# Antibody Fv variants against a bacterial nucleotidyl transferase domain protein

The target is a polymerase nucleotidyl transferase domain-containing protein from Bacteria.

Target sequence: MIDVEKEIQSIADQIIEKYRPEKIILFGSAARGEFTPDSDVDLLIVKKNTPLYGIDRMRELRKLIKRRISADFLVYRPEEMEKRLQMGDPFLRAILAEGKVLYG

Starting Fv, with heavy (HC) and light (LC) chains each numbered sequentially: VH: QVQLVQSGAEVKKPGASVKVSCKAFGYTSTNVEIHWVRQAPGQGLEWVGWILMSAGSTRYAQKFQGRVTMTRDTSISTAYMELSRLRSDDTAVYYCARKNPNTVVPADSWGQGTMVTVSS VL: DIQMTQSPSSVSASVGDRVTIACQASQYIGRKLNWYQQRPGKAPQLLIYAANRLQSGVPSRFSGSGSGTDFTLTINSLQPEDFATYYCQQSLLFTATFGGGTKLEIK

Folding the sequences together gives this model.
């Protein structure tokens, strides 16, 4: 059985080393301690100087890291995140209200 | 500035339950973990668990699973820890501590502690 | 649960000495290791988090090092106010277990 806490930290450590983000936030059920083996781990990554399109950001990350659990990456530039927060983005507001910062 | 104020000392008999409260003063943000840590006289710190004030989700140390229940009332910014089937070795000071999950900084604000004495 | 082993359990030292306290985790915890100071009758106070980051207001004579499973707290130029018990704590993700503590006694 995979130790989910250890795997989440391993993923975060690889992102820090290889991707060099500004911040990593765990959100969703895993952040609440409600992780199951079938659940995805949700990570918000704030990174300067990323590709224009989100799919390219996700592909870039998947090439860089090795993982043993399903993980979803949501990558924002700092200015994109700020703009969406100013507009009242309900998903991003929920992530910041209930997420767990792993780095940054 | 956040301050945590806990309920007063309790004296209980073995087999009873105790419920300790921890009220936060200052900001009313609900994205806060309230951790409970106990310390038997002359002994080290022992982590009991936490409750997330916003969602009410909890995590308990394995030793306390089945005997501890943590709840909260967000309308009065108060967390509770209830420990059941008390034994004499549950005699300890029980602390609450606040952790902001939006930072990597661990708990940095602590309550004054609540002495729980279990004796026949 | 992750177990934390702290050594020594006590140490006696003089003002001005350099003191080193060790902490070992039962599994890899990355850099999710914190140090607390506790004076008798008081709640613990955070000294260091993320293995080597000093909490605001903590004197620079305190330092932390290590990663993975092995960690060290160092106090340079020990002062009288440093007489206390020191605890390491892992905060990997969902739990927050403490080491057994190290009581620092001033000679």
């Amino acid at each position: 059985m995979i130790d989910v806490e250890k795997e989440i930290q391993s993923i975060a450590d690889q992102i820090i080393e290889k991707y060099r983000p500004e911040k990593i936030i765990l959100f969703g059920s895993a952040a609440r301690g409600e992780f199951t083996p079938d659940s995805d781990v949700d990570l918000l990554i704030v990174k300067k100087n990323t590709p224009l399109y989100g799919i390219d950001r996700m592909r870039e990350l998947r090439k860089l890291i090795k993982r043993r659990i399903s993980a979803d990456f949501l990558v924002y530039r700092p200015e994109e995140m700020e703009k969406r927060l100013q507009m009242g983005d309900p998903f991003l507001r929920a992530i910041l209200a209930e997420g767990k910062v792993l780095y940054g | 500035q956040v301050q945590l104020v806990q309920s007063g000392a309790e004296v209980k008999k073995p087999g009873a339950s105790v419920k300790v409260s921890c009220k936060a003063f200052g900001y009313t943000s609900t994205n806060v973990e309230i951790h409970w840590v106990r310390q038997a006289p002359g002994q080290g710190l022992e982590w009991v668990g936490w409750i997330l004030m916003s969602a009410g989700s909890t995590r308990y140390a394995q030793k306390f699973q089945g005997r501890v229940t943590m709840t909260r009332d967000t309308s009065i910014s108060t967390a509770y820890m209830e420990l059941s089937r008390l034994r004499s070795d549950d005699t300890a000071v029980y602390y609450c501590a606040r952790k902001n999950p939006n930072t990597v900084v661990p708990a940095d604000s602590w309550g004054q502690g609540t002495m729980v004495t279990v004796s026949s | 649960d992750i177990q934390m082993t702290q050594s020594p359990s006590s140490v006696s030292a003089s003002v001005g000495d350099r003191v080193t306290i060790a902490c070992q985790a039962s599994q890899y915890i990355g850099r999710k290791l914190n140090w607390y100071q506790q004076r008798p009758g008081k709640a613990p106070q955070l000294l260091i988090y993320a293995a080597n980051r000093l909490q605001s207001g903590v004197p620079s004579r305190f330092s932390g090092s290590g990663s993975g499973t092995d960690f060290t707290l160092t106090i340079n130029s020990l002062q009288p106010e440093d007489f206390a018990t020191y605890y390491c704590q892992q905060s990997l993700l969902f739990t927050a277990t403490f080491g057994g503590g190290t009581k620092l006694e001033i000679k």

All structures and binding effects described here are computed, and none has been tested by experiment.

## Step 1: LC lysine 32 to tyrosine

LC Lys32, in CDR-L1, rests against target Gln9 and hydrogen-bonds to the backbone of target Leu102. With tyrosine in its place, the modelled interaction is about as strong as before, and the starting design remains the current lead. Tyrosine keeps these contacts and adds packing on target Leu102, so the two side chains probably do much the same job.

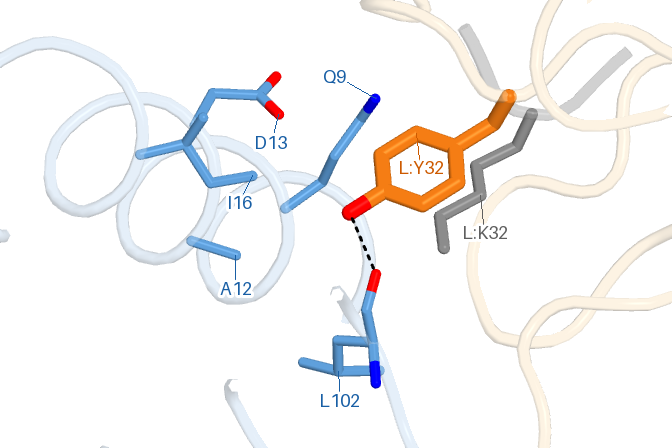
LC lysine 32 to tyrosine near target Gln9, Asp13 and Leu102, with the old side chain gray, the new one orange and target residues blue. Only one of the repeated predictions is pictured each time, with dashes for its possible hydrogen bonds; the text follows the consensus of the predictions, so the two can differ.

## Step 2: HC proline 101 to leucine

HC Pro101, in CDR-H3, forms a backbone-to-backbone hydrogen bond with target Val101. The leucine variant is predicted to bind far more tightly and becomes the current lead. Leucine preserves that bond and packs against target Lys100. Elsewhere, HC Asn31 gains a hydrogen bond to the backbone of target Gly99, and HC Leu52 meets target Arg32. Leucine may both cover the lysine's hydrocarbon stem and free the loop from proline's constraints.

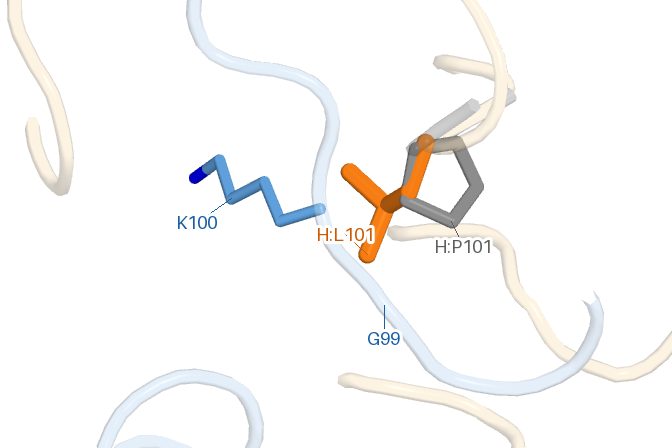
HC proline 101 to leucine, with target Gly99 and Lys100.

## Step 3: HC glutamate 33 to phenylalanine

In CDR-H1, HC Glu33 makes a salt bridge with target Lys100. The modelled interaction gets much weaker with phenylalanine, and the change is dropped. The variant cannot be placed reliably on the target, so its contacts are unknown. Losing the lysine's charged partner is the likely cause.

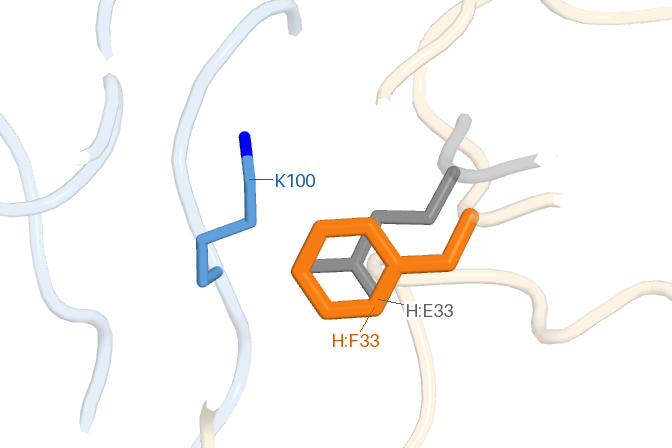
HC glutamate 33 to phenylalanine, with target Lys100.

## Step 4: LC leucine 93 to threonine

LC Leu93, in CDR-L3, lies against target Ile8, Leu26 and Lys100, and its backbone hydrogen-bonds to that lysine. With threonine, the Fv is predicted to bind more weakly, so leucine stays. Threonine touches target Lys6 instead, while LC Lys32 trades its bond to target Leu102 for a salt bridge with target Asp13. A short, polar side chain probably cannot cover enough of this largely nonpolar patch.

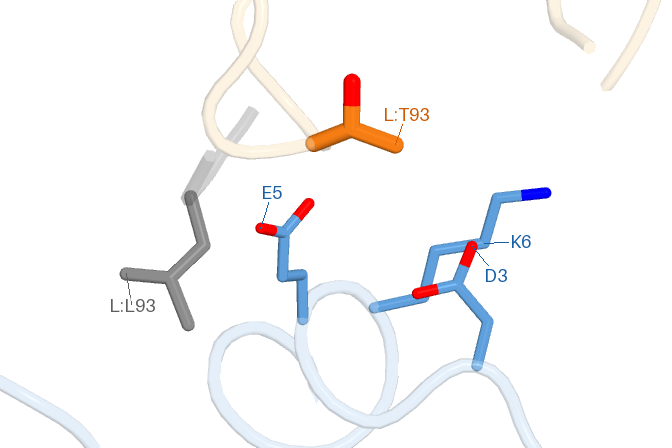
LC leucine 93 to threonine near target Asp3, Glu5 and Lys6, with the old binder overlaid on the new pose.

## Step 5: HC serine 57 to aspartate

HC Ser57, in CDR-H2, hydrogen-bonds to the backbone of target Arg32. Aspartate makes the modelled interaction weaker and is not kept. The hydrogen bond disappears and the new side chain sits against target Glu34, which suggests repulsion between negative charges.

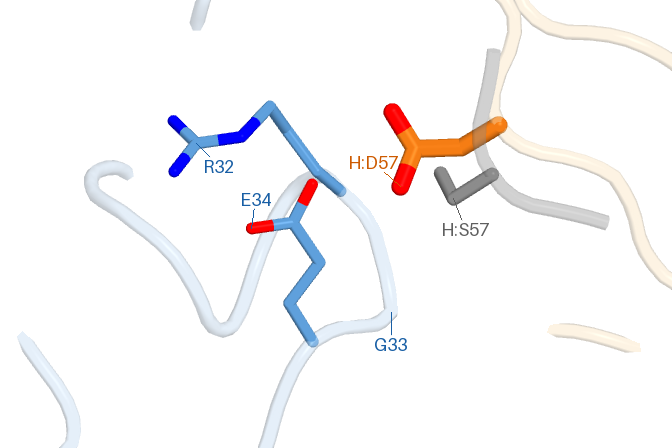
HC serine 57 to aspartate, with target Arg32, Gly33 and Glu34.

## Step 6: HC leucine 101 to alanine

HC Leu101 covers target Lys100 and pairs its backbone with that of target Val101. The alanine variant is predicted to bind more weakly than the current lead and is set aside. The backbone bond survives but the packing is lost, implying that leucine's side chain contributes something beyond the removal of proline.

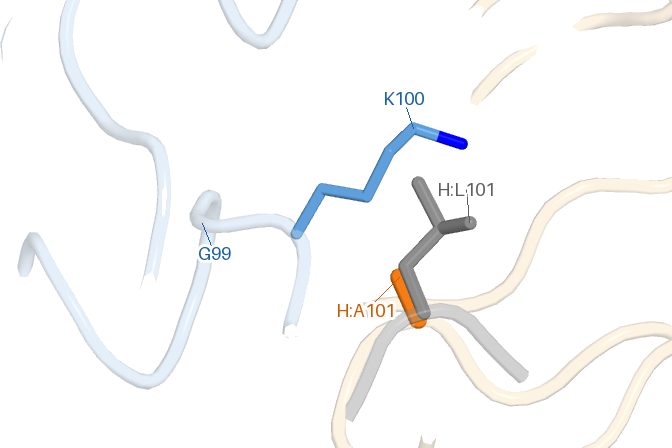
HC leucine 101 to alanine, with target Gly99 and Lys100.

## Step 7: HC glutamate 33 to isoleucine

This change replaces HC Glu33, the salt-bridge partner of target Lys100, with a branched aliphatic residue. Predicted binding is far weaker, so glutamate remains. No dependable model of the complex emerges. Since isoleucine and phenylalanine differ in shape but fare alike, the missing negative charge is the simplest explanation.

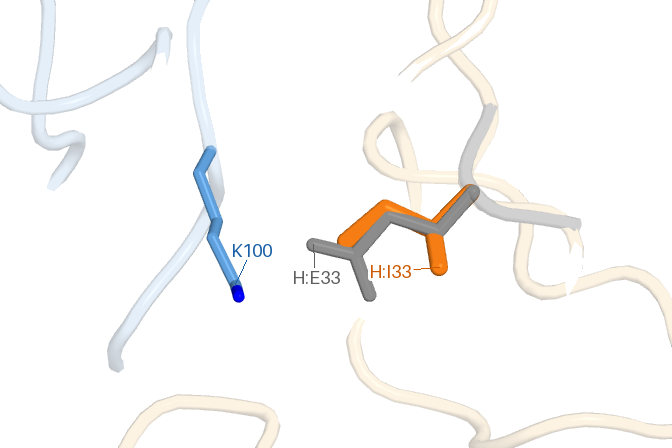
HC glutamate 33 to isoleucine near target Lys100, with the variant overlaid on the earlier design's pose.

## Step 8: HC asparagine 102 to leucine

HC Asn102, in CDR-H3, only grazes target Leu96, Gly99 and Val101. With leucine the modelled interaction gets much weaker, and the current lead stands. The variant's position on the target is uncertain, and such light contacts do not explain so large a loss. Asparagine does bond to the backbone of target Leu96 in the starting design, so its small amide may suit this spot.

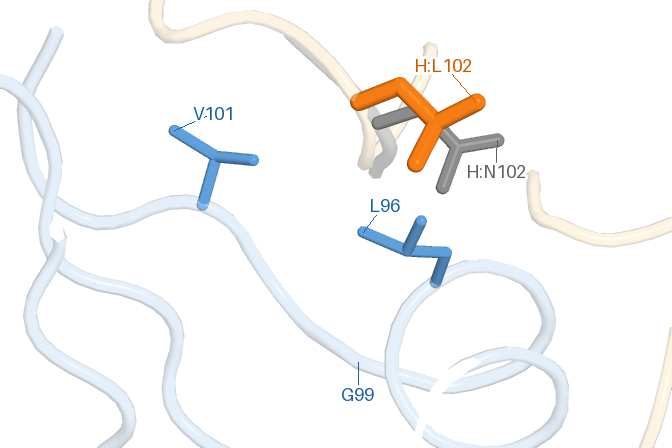
HC asparagine 102 to leucine, with target Leu96, Gly99 and Val101.

## Step 9: LC phenylalanine 94 to tyrosine

LC Phe94, in CDR-L3, contacts target Glu5 and Phe35. Adding a hydroxyl leaves predicted binding essentially unchanged, and phenylalanine is retained. Tyrosine packs against target Glu5 and Gly33, bonds through its backbone to that glutamate, and hydrogen-bonds to the backbone of target Ala30. The new bonds may only repay the cost of taking polar groups out of water.

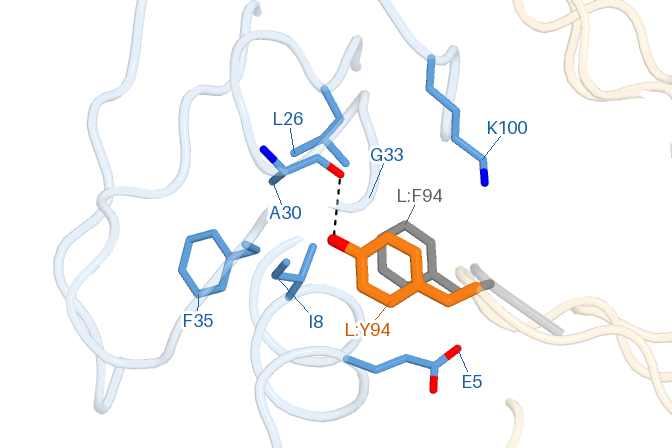
LC phenylalanine 94 to tyrosine, with target Glu5, Ala30, Gly33 and Phe35.

## Step 10: HC alanine 55 to serine

HC Ala55, in CDR-H2, sits against target Arg32. The serine variant is predicted to bind about equally well and is not adopted. Serine just brushes target Arg32 and Glu34, while LC Lys32 and LC Phe94 lose contacts with target Leu102 and Phe35, respectively. This position appears to tolerate a small polar group.

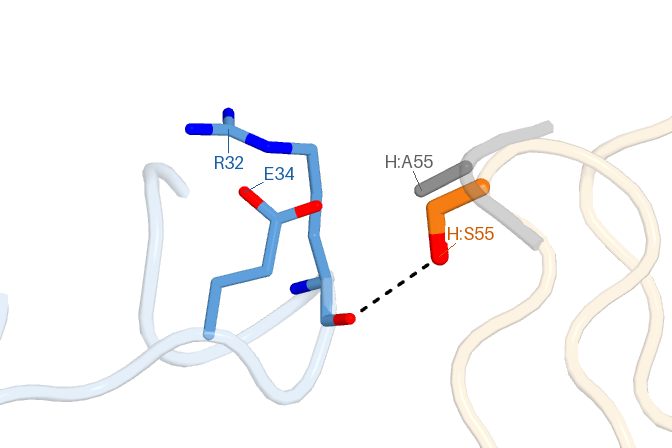
HC alanine 55 to serine, with target Arg32 and Glu34.

## Step 11: LC serine 91 to histidine

LC Ser91, in CDR-L3, has no consistent contact with the target. The modelled interaction holds level with histidine, so serine stays. Histidine does not engage the target either, which probably explains the result, although the contacts of LC Lys32 and LC Leu93 shift.

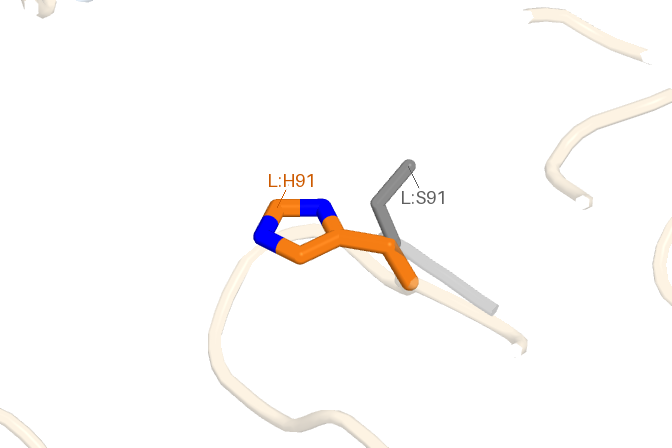
LC serine 91 to histidine, with no target residue near enough to show.

## Step 12: HC alanine 55 to leucine

Here a larger nonpolar side chain replaces HC Ala55, which touches target Arg32. The Fv is predicted to bind far more weakly, and the change is discarded. Leucine still meets the arginine, but HC Leu52 no longer does. Given that serine is tolerated, crowding is plausible, though the contacts alone do not account for the size of the drop.

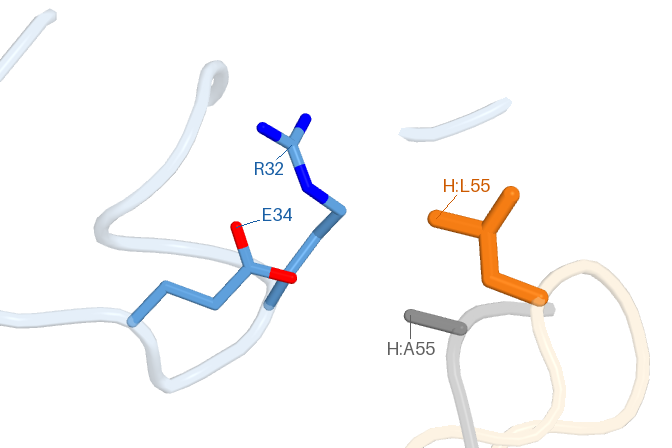
HC alanine 55 to leucine, with target Arg32 and Glu34.

## Step 13: HC asparagine 102 to lysine

HC Asn102 makes glancing contact with target Leu96, Gly99 and Val101. Lysine weakens the modelled interaction, so asparagine is kept. The new side chain skims target Leu96 and Val101 without finding a salt bridge. Together with the leucine result, this suggests that the loop depends on asparagine's particular size and polarity.

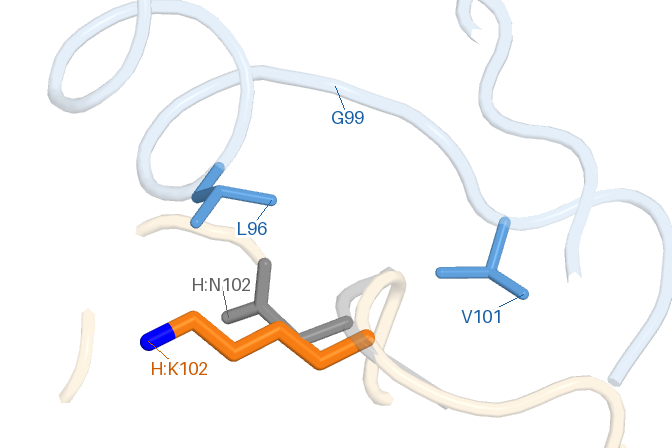
HC asparagine 102 to lysine, with target Leu96, Gly99 and Val101.

## Step 14: LC leucine 93 to tyrosine

LC Leu93 packs against target Ile8, Leu26 and Lys100, with a backbone hydrogen bond to the lysine. The tyrosine variant is predicted to bind more tightly and becomes the current lead. The backbone bond holds, while the ring lies across target Gln9, Ala12, Asp13 and Leu102, and the hydroxyl bonds to that aspartate. LC Phe94 takes over contact with target Leu26. The gain probably comes from covering the target's helix with a broad side chain that also offers a polar tip.

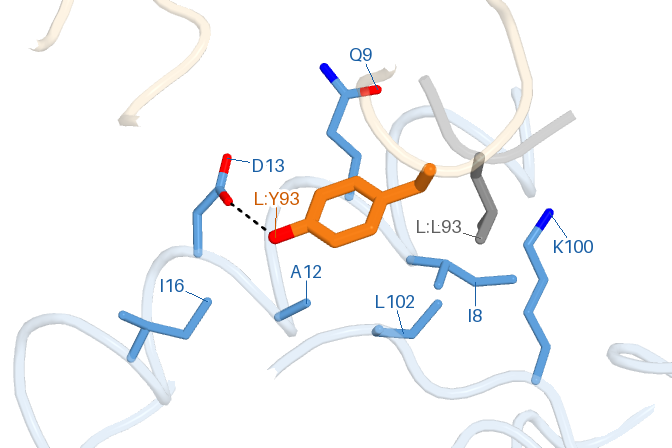
LC leucine 93 to tyrosine, with target Ile8, Gln9, Ala12, Asp13, Lys100 and Leu102.

## Step 15: HC leucine 101 to proline

This change returns HC Leu101, which lies on target Lys100 and bonds to the backbone of target Val101, to the starting residue. The modelled interaction gets much weaker, and leucine is retained. Proline makes the same contacts here, so touching the lysine cannot be the whole story. HC Asn31 loses its bond to target Gly99, while HC Asn102 gains bonds to the backbone of target Ala97 and Gly99. Proline may force a less favorable arrangement of the HC loops.

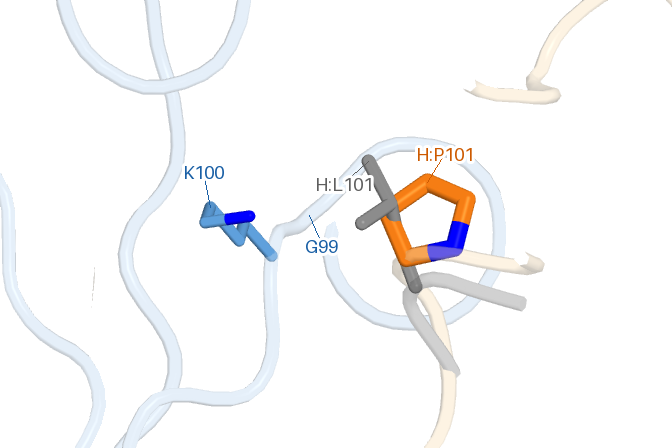
HC leucine 101 to proline, with target Gly99 and Lys100.

## Step 16: LC phenylalanine 94 to asparagine

In the current lead, LC Phe94 nestles among target Glu5, Ile8, Leu26 and Phe35. With asparagine, the Fv is predicted to bind far more weakly, so the ring stays. Asparagine hydrogen-bonds to target Lys100 but gives up the packing, and LC Tyr93 loses contact with target Ala12. Since tyrosine is tolerated in step 9, this site seems to need aromatic bulk.

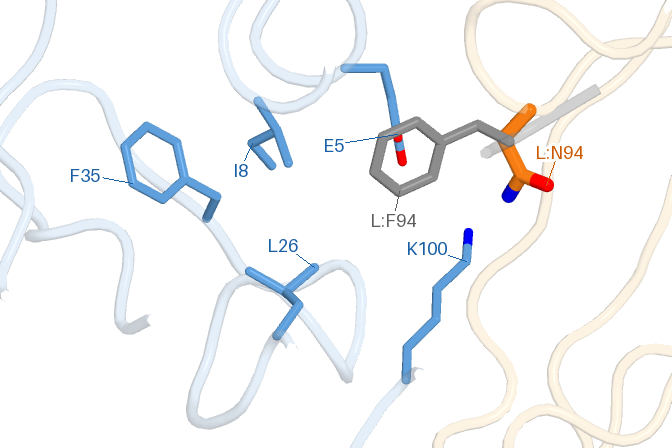
LC phenylalanine 94 to asparagine, with target Glu5, Ile8, Leu26, Phe35 and Lys100.

## Step 17: LC leucine 92 to histidine

LC Leu92, in CDR-L3, leans on target Gln9. The modelled interaction gets stronger with histidine, and this variant becomes the current lead. Histidine keeps that packing, bonds through its backbone to the glutamine, and both touches and hydrogen-bonds to target Asp13. LC Tyr28 also joins the interface, meeting target Asp13 and Glu17 and bonding to the latter. A polar ring likely suits this acidic stretch of helix better than leucine does.

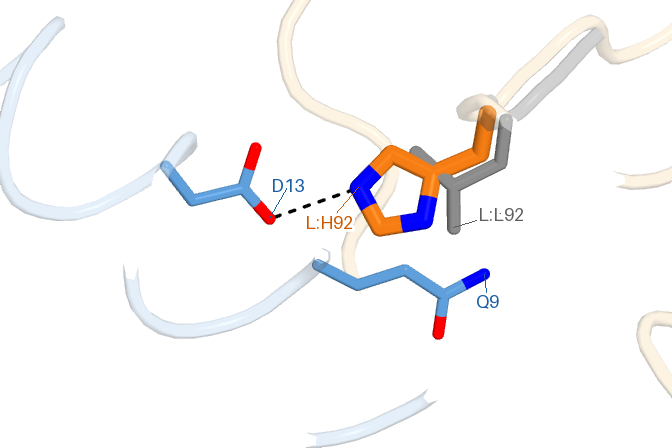
LC leucine 92 to histidine, with target Gln9 and Asp13.

## The final design

The best design carries HC proline 101 to leucine, LC leucine 93 to tyrosine and LC leucine 92 to histidine. It is predicted to bind far more tightly than the start, and its interface is modelled with confidence.

Final sequence: VH: QVQLVQSGAEVKKPGASVKVSCKAFGYTSTNVEIHWVRQAPGQGLEWVGWILMSAGSTRYAQKFQGRVTMTRDTSISTAYMELSRLRSDDTAVYYCARKNLNTVVPADSWGQGTMVTVSS VL: DIQMTQSPSSVSASVGDRVTIACQASQYIGRKLNWYQQRPGKAPQLLIYAANRLQSGVPSRFSGSGSGTDFTLTINSLQPEDFATYYCQQSHYFTATFGGGTKLEIK

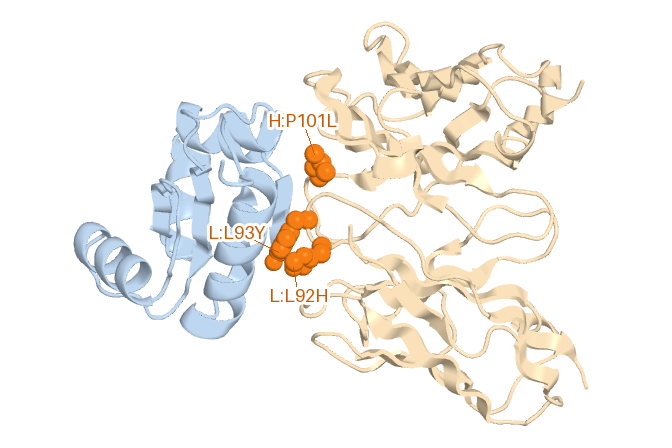
The final complex, with the target pale blue, the binder pale orange and the side chains that differ from the start as orange spheres.

## What this target wants from a binder

Around the target strand holding Lys100 and Val101, the predictions favor glutamate at HC 33 to pair with the lysine, and leucine at HC 101 to pack against it while bonding to the strand's backbone. Next door, they favor the small amide of HC Asn102.

Along the target helix from Glu5 to Glu17, they favor rings in CDR-L3. Histidine at LC 92 and tyrosine at LC 93 combine packing with hydrogen bonds to target Asp13. LC 94 does best with an aromatic residue, and phenylalanine there covers target Ile8, Leu26 and Phe35.

Beside target Arg32 and Glu34, small neutral residues are preferred: alanine or serine at HC 55, and serine at HC 57.

The predictions argue against hydrophobic replacements at HC 33, bulk at HC 55, negative charge at HC 57, proline or alanine at HC 101, leucine or lysine at HC 102, and small polar residues at LC 93 or LC 94.